# Designing a nanobody against a reaction center cytochrome

The target is the photosynthetic reaction center cytochrome c subunit of a Saprospiraceae bacterium. The site combines helical surfaces with neighboring loops, and presents charged, polar and hydrophobic side chains.

Target sequence: MKALLTFLSITIALCWLANCKTADKTVLPPAPAATPDPIAADRTRYLDRLRKELAGKEKMQADSVFQNLKKLNKVPVGRLLNIMDRWGETLGVSCEHCHVPNEWASEVKQPKEITRQMMSLVERVNQDIQSIEAIKSERAGVSCYTCHHGEAKPARRPK

Starting nanobody: QVQLQESGGGLVQAGGSLRLSCAASGTILSLNGMGWYRQAPGKERELVAGIFGEDIIKYADSVKGRFTISRDNAKNTVYLQMNSLKPEDTAVYYCAVIEFVPGYSPGEYEYWGQGTQVTVSS

The predicted pose of the binder on its target:
């Protein structure tokens, strides 16, 4: 009994030394909490507020909830908010880069109109890529991230 | 959410014809591609015919001249007219929609039908 328990204890210790760890907090401490990205946190704060205000309306068309939509008019509100979140991530910006918060219809900030024109550019580029016969993939194409890599002004060379 | 309903499959003799139809329901932001794929037993799924972007039509080499894809934008419906069918055309045919969503990569929003069996007997 004691010899068996001692052997079991030595085996557990050897697994511990060979990276056989207990399944609890001593095996892998959680990675230190990453410093929060204040831009992503700010974007999330606005989106959480909007989602709370629009609870139950997620399937409504965007132009029945928001004014002055020149693109994305028929998109369900829930999808619209997800698209805005993805654009912020892709460009490394919060809502205030393009919008005056709580005045979402405002056109005073140029990046709002620039984004509409960038949407049209990406569509044209993807159309041209689809016309390249030598490229056999039906999924060849670009996204906003392809050029922007998380920055509103794309880098002109690798980092 | 987008749902796809295929119809028009079945059993046909070699040399015969079938017309497949695929109706898309739900809200589609913008179509990047719509068309037909097929998968024969033991083979990978392959593009048969598709309409991409505004007017780019692509056919598999094995179906050119025999199959014709067309689209009714008002109904979000795509059709595949299959003429001069061969036993090699036997497969499950799937309708697919590739939605363009700004900020997302092509193919991140894909919707697939459940498939319709096409069997061409010799």
């Amino acid at each position: 009994m004691k010899a068996l328990l001692t052997f079991l204890s030595i085996t557990i210790a050897l697994c511990w030394l060979a990276n056989c760890k207990t399944a609890d907090k001593t095996v892998l401490p959680p990675a230190p909490a990453a410093t929060p990205d204040p831009i992503a946190a700010d974007r999330t704060r606005y989106l959480d507020r909007l989602r709370k205000e629009l609870a139950g309306k997620e399937k409504m068309q965007a132009d029945s909830v928001f004014q002055n939509l020149k693109k994305l008019n028929k998109v369900p509100v829930g999808r619209l908010l997800n698209i805005m979140d993805r654009w912020g991530e892709t460009l490394g910006v919060s809502c205030e880069h393009c919008h005056v918060p709580n005045e979402w219809a405002s056109e005073v900030k140029q990046p709002k109109e620039i984004t509409r024109q960038m949407m049209s550019l990406v569509e044209r580029v993807n159309q041209d890529i689809q016309s390249i016969e030598a490229i056999k993939s039906e999924r060849a194409g670009v996204s906003c991230y392809t050029c922007h890599h998380g920055e509103a002004k794309p880098a002109r060379r690798p980092k | 959410q987008v749902q796809l309903q295929e119809s028009g499959g079945g059993l046909v003799q070699a040399g015969g014809s079938l017309r497949l139809s695929c109706a898309a329901s739900g809200t589609i932001l913008s179509l990047n591609g719509m068309g037909w794929y097929r998968q024969a037993p033991g083979k990978e799924r392959e593009l048969v015919a598709g309409i991409f972007g505004e007017d780019i039509i692509k056919y598999a080499d094995s179906v050119k001249g025999r199959f014709t894809i067309s689209r009714d934008n008002a109904k979000n419906t795509v059709y595949l007219q299959m003429n001069s069918l061969k036993p090699e055309d036997t497969a499950v045919y799937y309708c697919a929609v590739i939605e363009f969503v700004p900020g997302y990569s092509p193919g991140e929003y894909e919707y697939w039908g459940q498939g319709t069996q096409v069997t061409v007997s010799s």

Numbering runs sequentially along each chain, without an antibody scheme. Every replacement is in the nanobody, whose binding loops are CDR1, CDR2 and CDR3. All structures and binding effects here, however plausible, are computed rather than measured.

## Proline 102 to tyrosine, tyrosine 104 to serine, glycine 107 to arginine

Do these CDR3 replacements compromise recognition of the target? Yes, predicted recognition suffers badly, with no reliable binding arrangement. The original Pro102 rests against target Trp87 and Met119, and Tyr104 against Arg86. Losing those rings may matter, as may adding positive charge near target Arg139, but the effects cannot be separated.

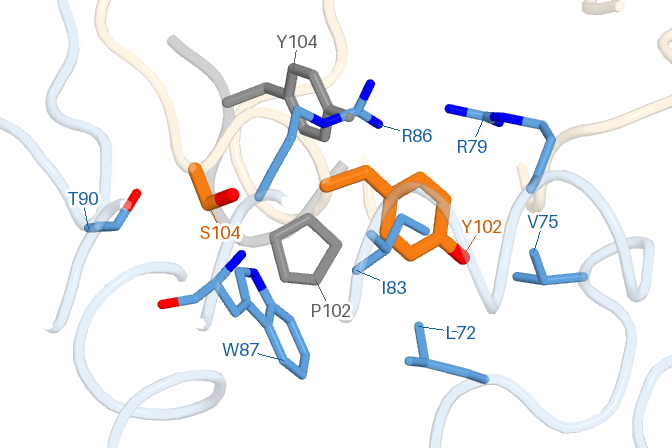
Proline 102 to tyrosine and tyrosine 104 to serine near target Arg86 and Trp87, with old side chains gray, new ones orange and target residues blue. Each close-up shows one of several predicted models, with close polar atoms joined by dashes; the text counts only contacts that most of the models share.

## Aspartate 55 to threonine, valine 101 to tyrosine, glycine 107 to leucine

Is this CDR2 and CDR3 mutant likely to gain or lose affinity? It is predicted to lose a great deal, and cannot be placed with confidence. Asp55 and Gly107 only graze the target, whereas Val101 sits against target Ile83. Tyrosine may be too large there, though no single replacement can be blamed.

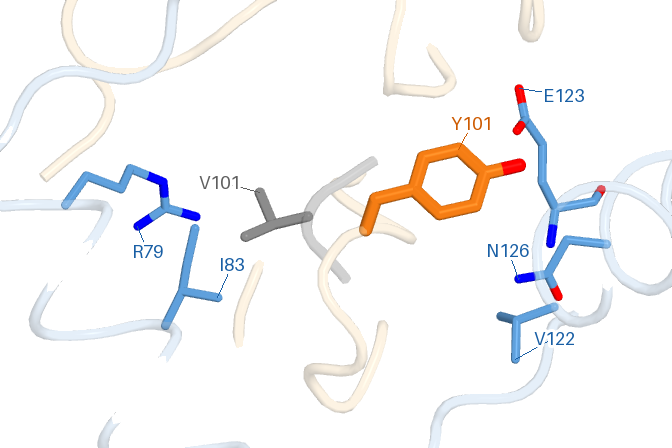
Valine 101 to tyrosine near target Arg79 and Ile83.

## Tyrosine 104 to serine, proline 106 to tyrosine, glycine 107 to arginine

How does predicted affinity change with these CDR3 replacements? It falls steeply, and no dependable complex emerges. Tyr104 normally leans on target Arg86, and Pro106 on Gly141. Replacing both a rigid proline and a flexible glycine could also reshape the loop.

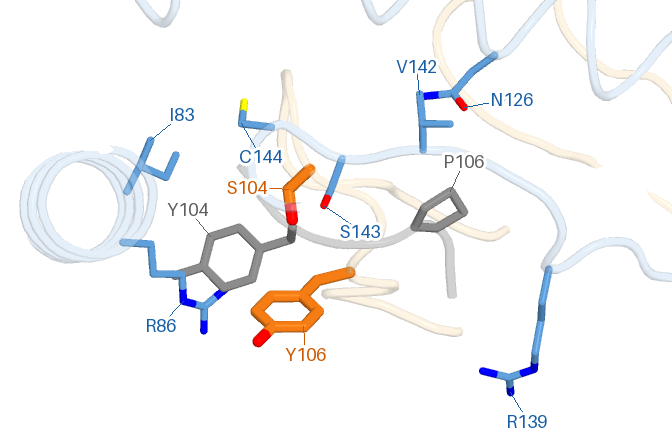
Tyrosine 104 to serine and proline 106 to tyrosine near target Arg86 and Arg139.

## Leucine 29 to tryptophan, isoleucine 56 to threonine, proline 106 to tyrosine

Does this mutant, altered in every CDR, bind better or worse? Much worse in the prediction, which leaves its position uncertain. Leu29 originally meets target Leu72 and Val75, while Ile56 lies across Gln127, Gln130 and Ser131. Together with the loss of Pro106, the replacements probably disturb several close fits.

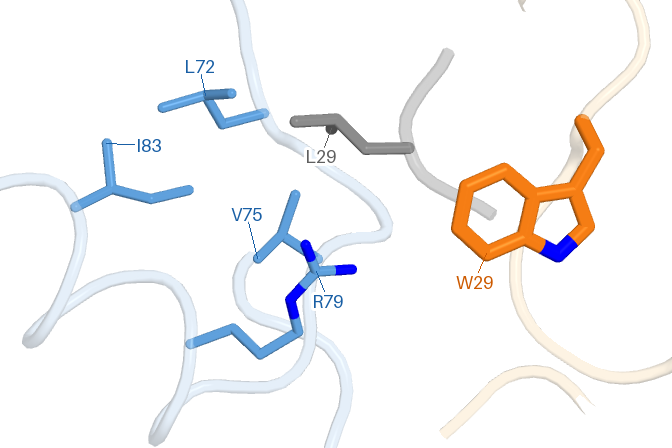
Leucine 29 to tryptophan, overlaid on the earlier complex, near target Leu72 and Val75.

## Asparagine 32 to tyrosine, glutamate 54 to serine, phenylalanine 100 to lysine

Is recognition compromised by these replacements, one per CDR? No, predicted recognition improves, and this becomes the best design so far.

Where Asn32 only brushes target Gln130, Tyr32 rests against it and hydrogen-bonds to the Ala140 backbone. Lys100 trades phenylalanine's packing on target Val122 and Glu123 for a salt bridge with Glu123. Ser54 gives up a backbone hydrogen bond to target Gln127. Longer polar reach and complementary charge plausibly help, but the credit is shared.

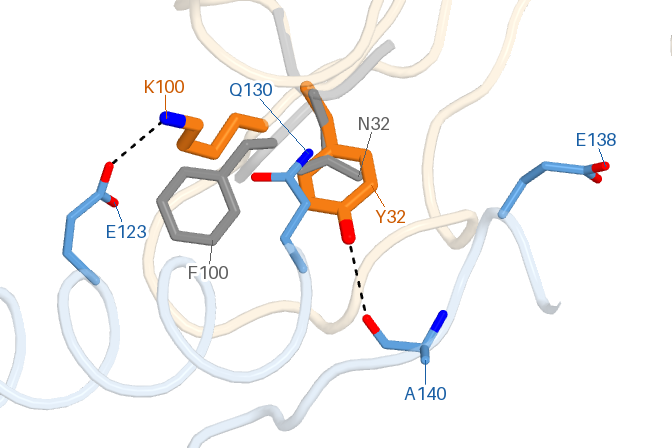
Asparagine 32 to tyrosine and phenylalanine 100 to lysine near target Gln130, Ala140 and Glu123, with the old binder overlaid on the new complex.

## Leucine 29 to asparagine, glycine 103 to serine, tyrosine 109 to histidine

Should affinity rise or drop in this CDR1 and CDR3 mutant? A large drop is predicted, with no trustworthy docking. In the best design so far, Leu29 contacts target Val75 and Arg79, Gly103 makes a backbone-to-backbone hydrogen bond with Cys144, and Tyr109 skims Arg79. Asparagine may suit that greasy spot poorly, or serine may strain the loop.

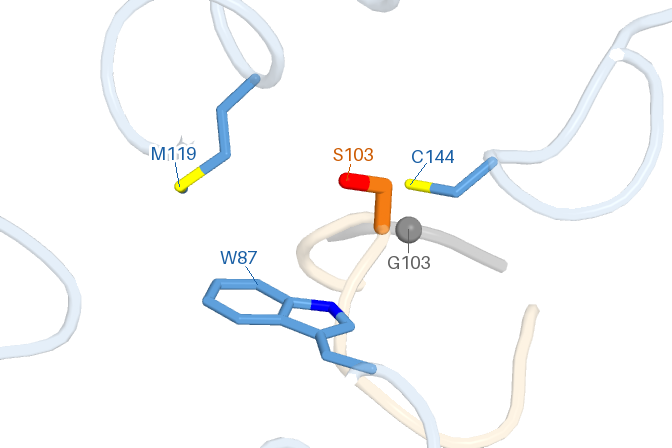
Glycine 103 to serine, overlaid on the earlier complex, near target Trp87, Met119 and Cys144.

## Isoleucine 98 to asparagine, proline 106 to threonine

What happens to predicted affinity with this CDR3 pair? It falls sharply, and the binder finds no convincing placement. Ile98 and Pro106 both press against target Arg139, with Pro106 also reaching Gly141. Arginine's stem offers a nonpolar surface, which more polar residues may cover less well.

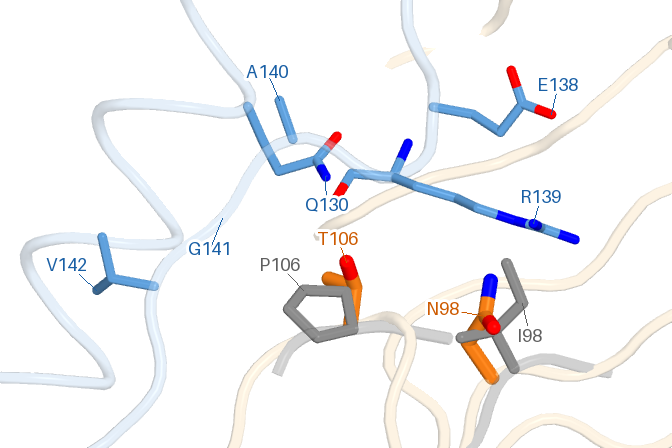
Isoleucine 98 to asparagine and proline 106 to threonine near target Arg139 and Gly141.

## Glycine 33 to alanine

Does this CDR1 replacement improve or worsen binding? It improves predicted binding and is carried forward. Gly33 has no stable target contact, and alanine's methyl only just reaches target Glu138.

Elsewhere, Tyr32 gains contact with target Asn126, and Phe52 and Lys58 re-engage Gln130, while hydrogen bonds to target Trp87, Arg139 and Cys144 disappear. Alanine may steady the loop, since its own contact seems too faint to explain the gain.

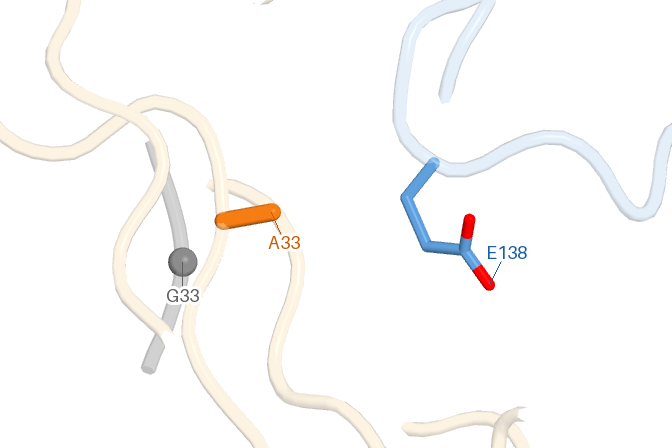
Glycine 33 to alanine near target Glu138.

## Isoleucine 56 to glutamate

Does this CDR2 replacement compromise recognition? Yes, predicted recognition weakens. Ile56 lies against target Gln130 and Ser131, but glutamate holds no lasting contact and the nanobody docks differently. Even this polar stretch of helix seems to prefer a nonpolar partner to a charged one.

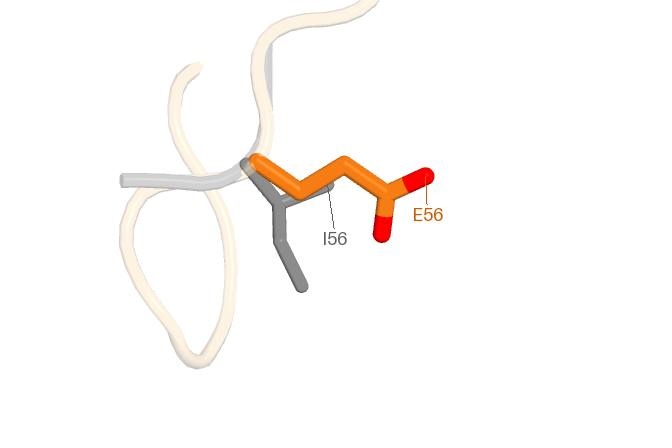
Isoleucine 56 to glutamate, with the old binder overlaid on the new complex and no target residue close enough to draw.

## Valine 101 to glutamine

Is this CDR3 mutant likely to gain or lose affinity? The predicted loss is large. Valine nestles against target Ile83, whereas glutamine only grazes Ile83 and Arg79. The Lys100 salt bridge to target Glu123 and the Ser105 hydrogen bond to Ser143 also vanish. A compact hydrophobic residue here appears to seat the surrounding loop.

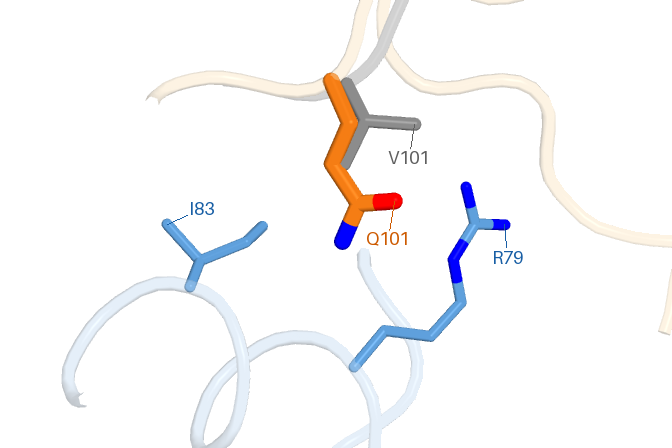
Valine 101 to glutamine near target Arg79 and Ile83.

## Serine 105 to glycine

How does predicted affinity respond to this CDR3 replacement? It falls. Serine hydrogen-bonds to target Ser143, which glycine scarcely reaches. The missing hydroxyl is the simplest explanation, although added flexibility could contribute.

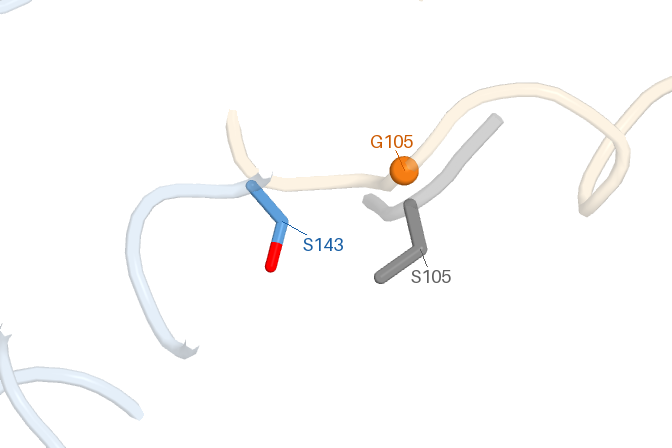
Serine 105 to glycine near target Ser143.

## Isoleucine 28 to methionine, aspartate 55 to glycine

Do these CDR1 and CDR2 replacements improve or worsen binding? They improve it in the prediction, giving a new best design so far. Neither position contacts the target consistently, before or after, so any benefit is presumably indirect.

Ala33 now settles against target Glu138, and framework Tyr37 regains its hydrogen bond to Arg139. Tyr32 exchanges its packing on target Asn126 and Gln130, and a backbone hydrogen bond, for a different hydrogen bond to Gln130. Which replacement is responsible is unknown.

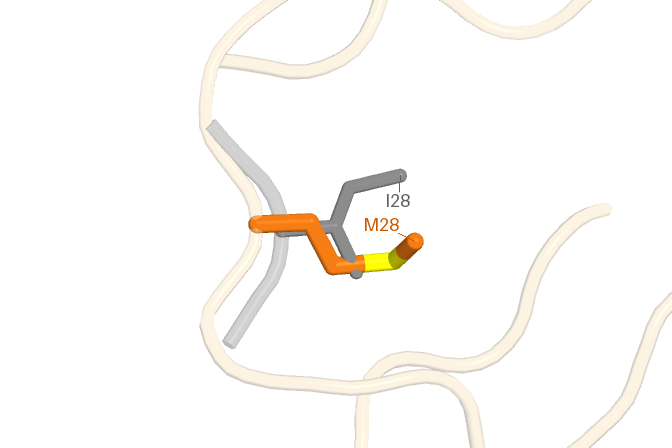
Isoleucine 28 to methionine, with no target residue close enough to draw.

## Isoleucine 98 to arginine

Is recognition compromised by this CDR3 replacement? Yes, severely, according to the prediction. Isoleucine rests on target Glu138 and Arg139. Arginine forms a salt bridge with Glu138 but brings its positive charge close to Arg139.

The binder shifts, and although Tyr37 and Pro102 gain contacts, Leu29 leaves target Val75 and Arg79, and Tyr32 loses its bond to Gln130. Repulsion and extra length probably outweigh the salt bridge.

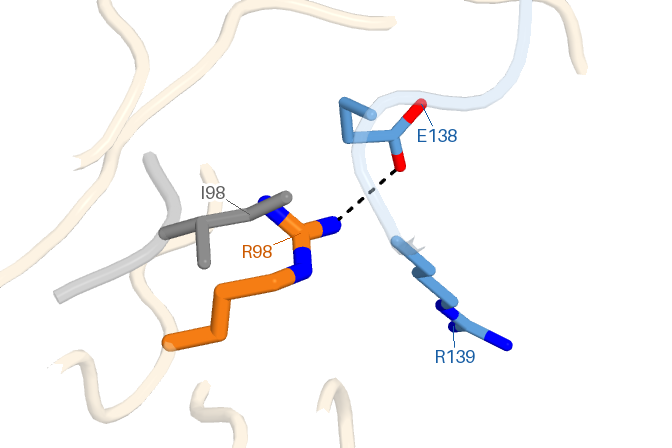
Isoleucine 98 to arginine near target Glu138 and Arg139.

## Glutamate 108 to aspartate

Is affinity likely to be gained or lost with this CDR3 replacement? A large loss is predicted. Glutamate forms a salt bridge with target Arg86, while aspartate, one carbon shorter, hardly reaches it. Lys58 also loses its packing against target Ile135 and Lys136. The same charge is apparently insufficient without the same length.

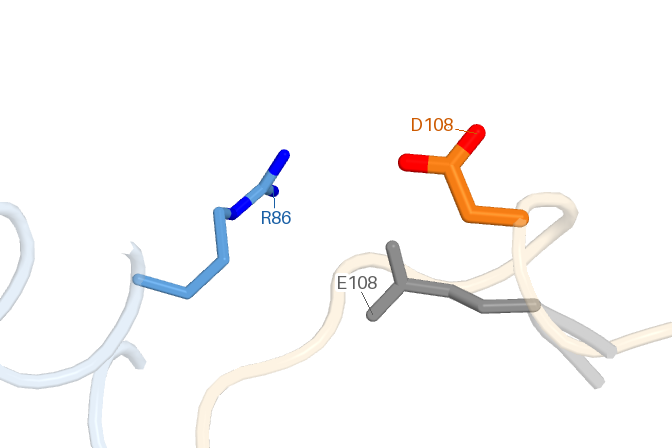
Glutamate 108 to aspartate near target Arg86.

## Leucine 29 to glycine, proline 106 to tryptophan

What change in predicted affinity follows from this CDR1 and CDR3 pair? It falls a long way. Glycine abandons leucine's contacts with target Val75 and Arg79, and tryptophan keeps proline's contact with Arg139 but loses Gly141.

Tyr109 moves against target Arg79, but Ala33 and Ile98 slip off Glu138, and Tyr32 loses its bond to Gln130. Either replacement could be loosening the fit.

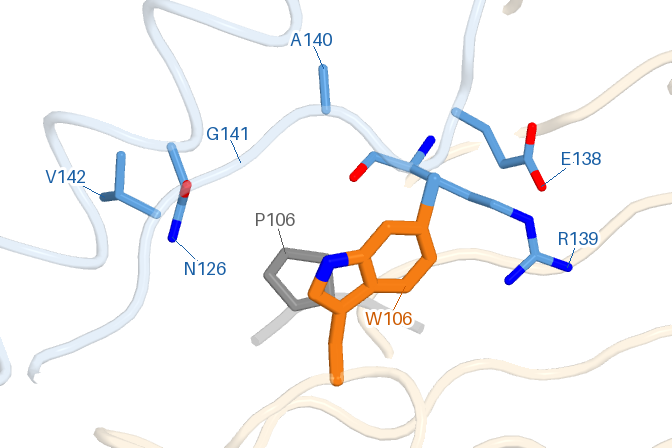
Proline 106 to tryptophan near target Glu138, Arg139 and Gly141.

## Glycine 50 to arginine

Does this CDR2 replacement improve or worsen binding? It worsens binding, as modelled. Glycine lies just within reach of target Glu138, and arginine hydrogen-bonds to that residue's backbone. However, Ala33 loses contact with Glu138, and Tyr37 loses its bonds to Glu138 and Arg139. The long side chain seems to crowd a space that the target loop needs.

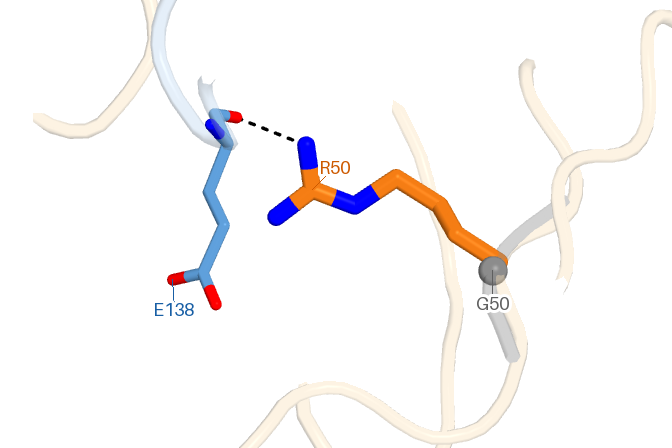
Glycine 50 to arginine near target Glu138.

## Alanine 33 to phenylalanine, methionine 34 to isoleucine, serine 54 to glutamate

Do these CDR1 and CDR2 replacements compromise recognition? Yes, predicted recognition deteriorates greatly. Ala33 rests on target Glu138 and Met34 grazes it, but neither replacement stays in contact. Ser54 by now touches target Gln127 and hydrogen-bonds to Gln130, whereas the restored glutamate only skims Gln127.

Tyr37 and Lys58 lose target contacts too. Added bulk may push the target away, though no cause is isolated.

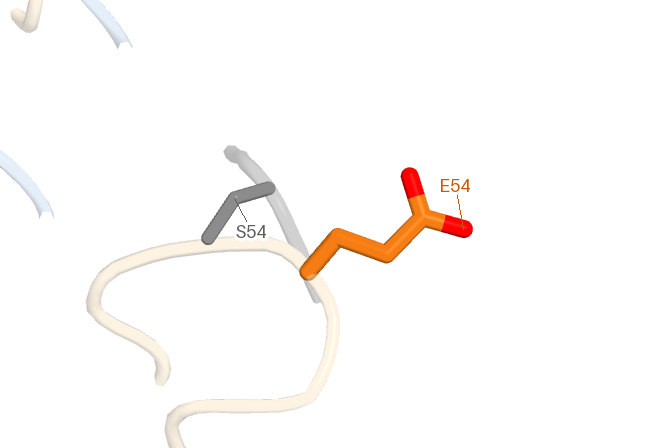
Serine 54 to glutamate, with the old binder overlaid on the new complex and no target residue close enough to draw.

## Tyrosine 104 to proline

Is this CDR3 mutant likely to gain or lose affinity? It is predicted to lose heavily. Tyrosine lies against target Arg86, while proline merely brushes Thr90. Pro102 leaves target Ile83, and the hydrogen bonds from Ser105 to Ser143 and Tyr32 to Gln130 break. Proline removes an aromatic partner for arginine and may also distort the loop.

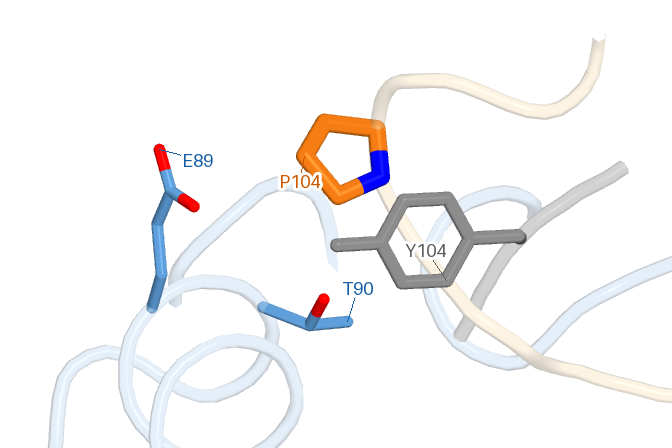
Tyrosine 104 to proline near target Glu89 and Thr90, with the old binder overlaid on the new complex.

## The resulting design

The best design overall carries Met28, Tyr32, Ala33, Ser54, Gly55 and Lys100. Its modelled interface is confident, and its predicted binding is far better than at the start.

Final nanobody: QVQLQESGGGLVQAGGSLRLSCAASGTMLSLYAMGWYRQAPGKERELVAGIFGSGIIKYADSVKGRFTISRDNAKNTVYLQMNSLKPEDTAVYYCAVIEKVPGYSPGEYEYWGQGTQVTVSS

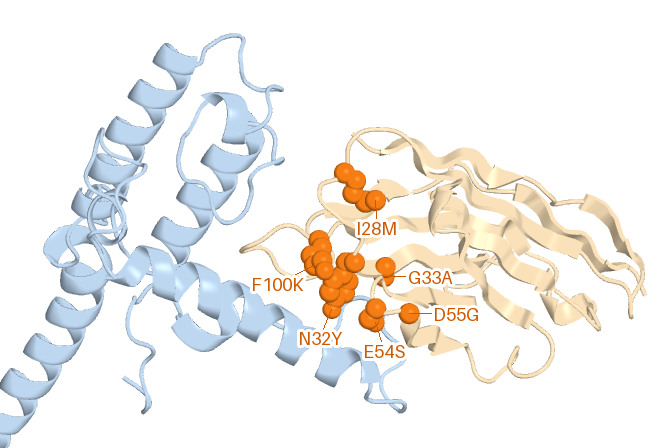
The final complex, with the target pale blue, the binder pale orange and side chains that differ from the start as orange spheres.

## What this target wants from a binder

Around target Val75 to Arg86, the predictions favor compact hydrophobic side chains alongside partners for arginine. Binder Val101 meets Ile83, aromatic Tyr104 lies on Arg86, and Glu108 has the length to pair with Arg86. Leu29, Pro102 and the Glu99 salt bridge to target Arg79 also contribute contacts, though none is tested alone.

Along target Gln127 to Ser131, they favor nonpolar Ile56, with Tyr32, Ser54 and Lys58 supplying hydrogen bonds. Lys100 is less certain, since its salt bridge to target Glu123 is absent from the final interface.

Around target Glu138 to Ser143, they favor small Ala33 and Gly50, uncharged Ile98 and the hydroxyl of Ser105. Binder Tyr37, Pro106 and Glu110 complete the hold on Arg139.

The predictions disfavor arginine at binder positions 50 and 98, polar or charged substitutes for Val101 and Ile56, a shorter acid at 108, and proline at 104. A new salt bridge or hydrogen bond appears to be a poor trade when it displaces the contacts around it.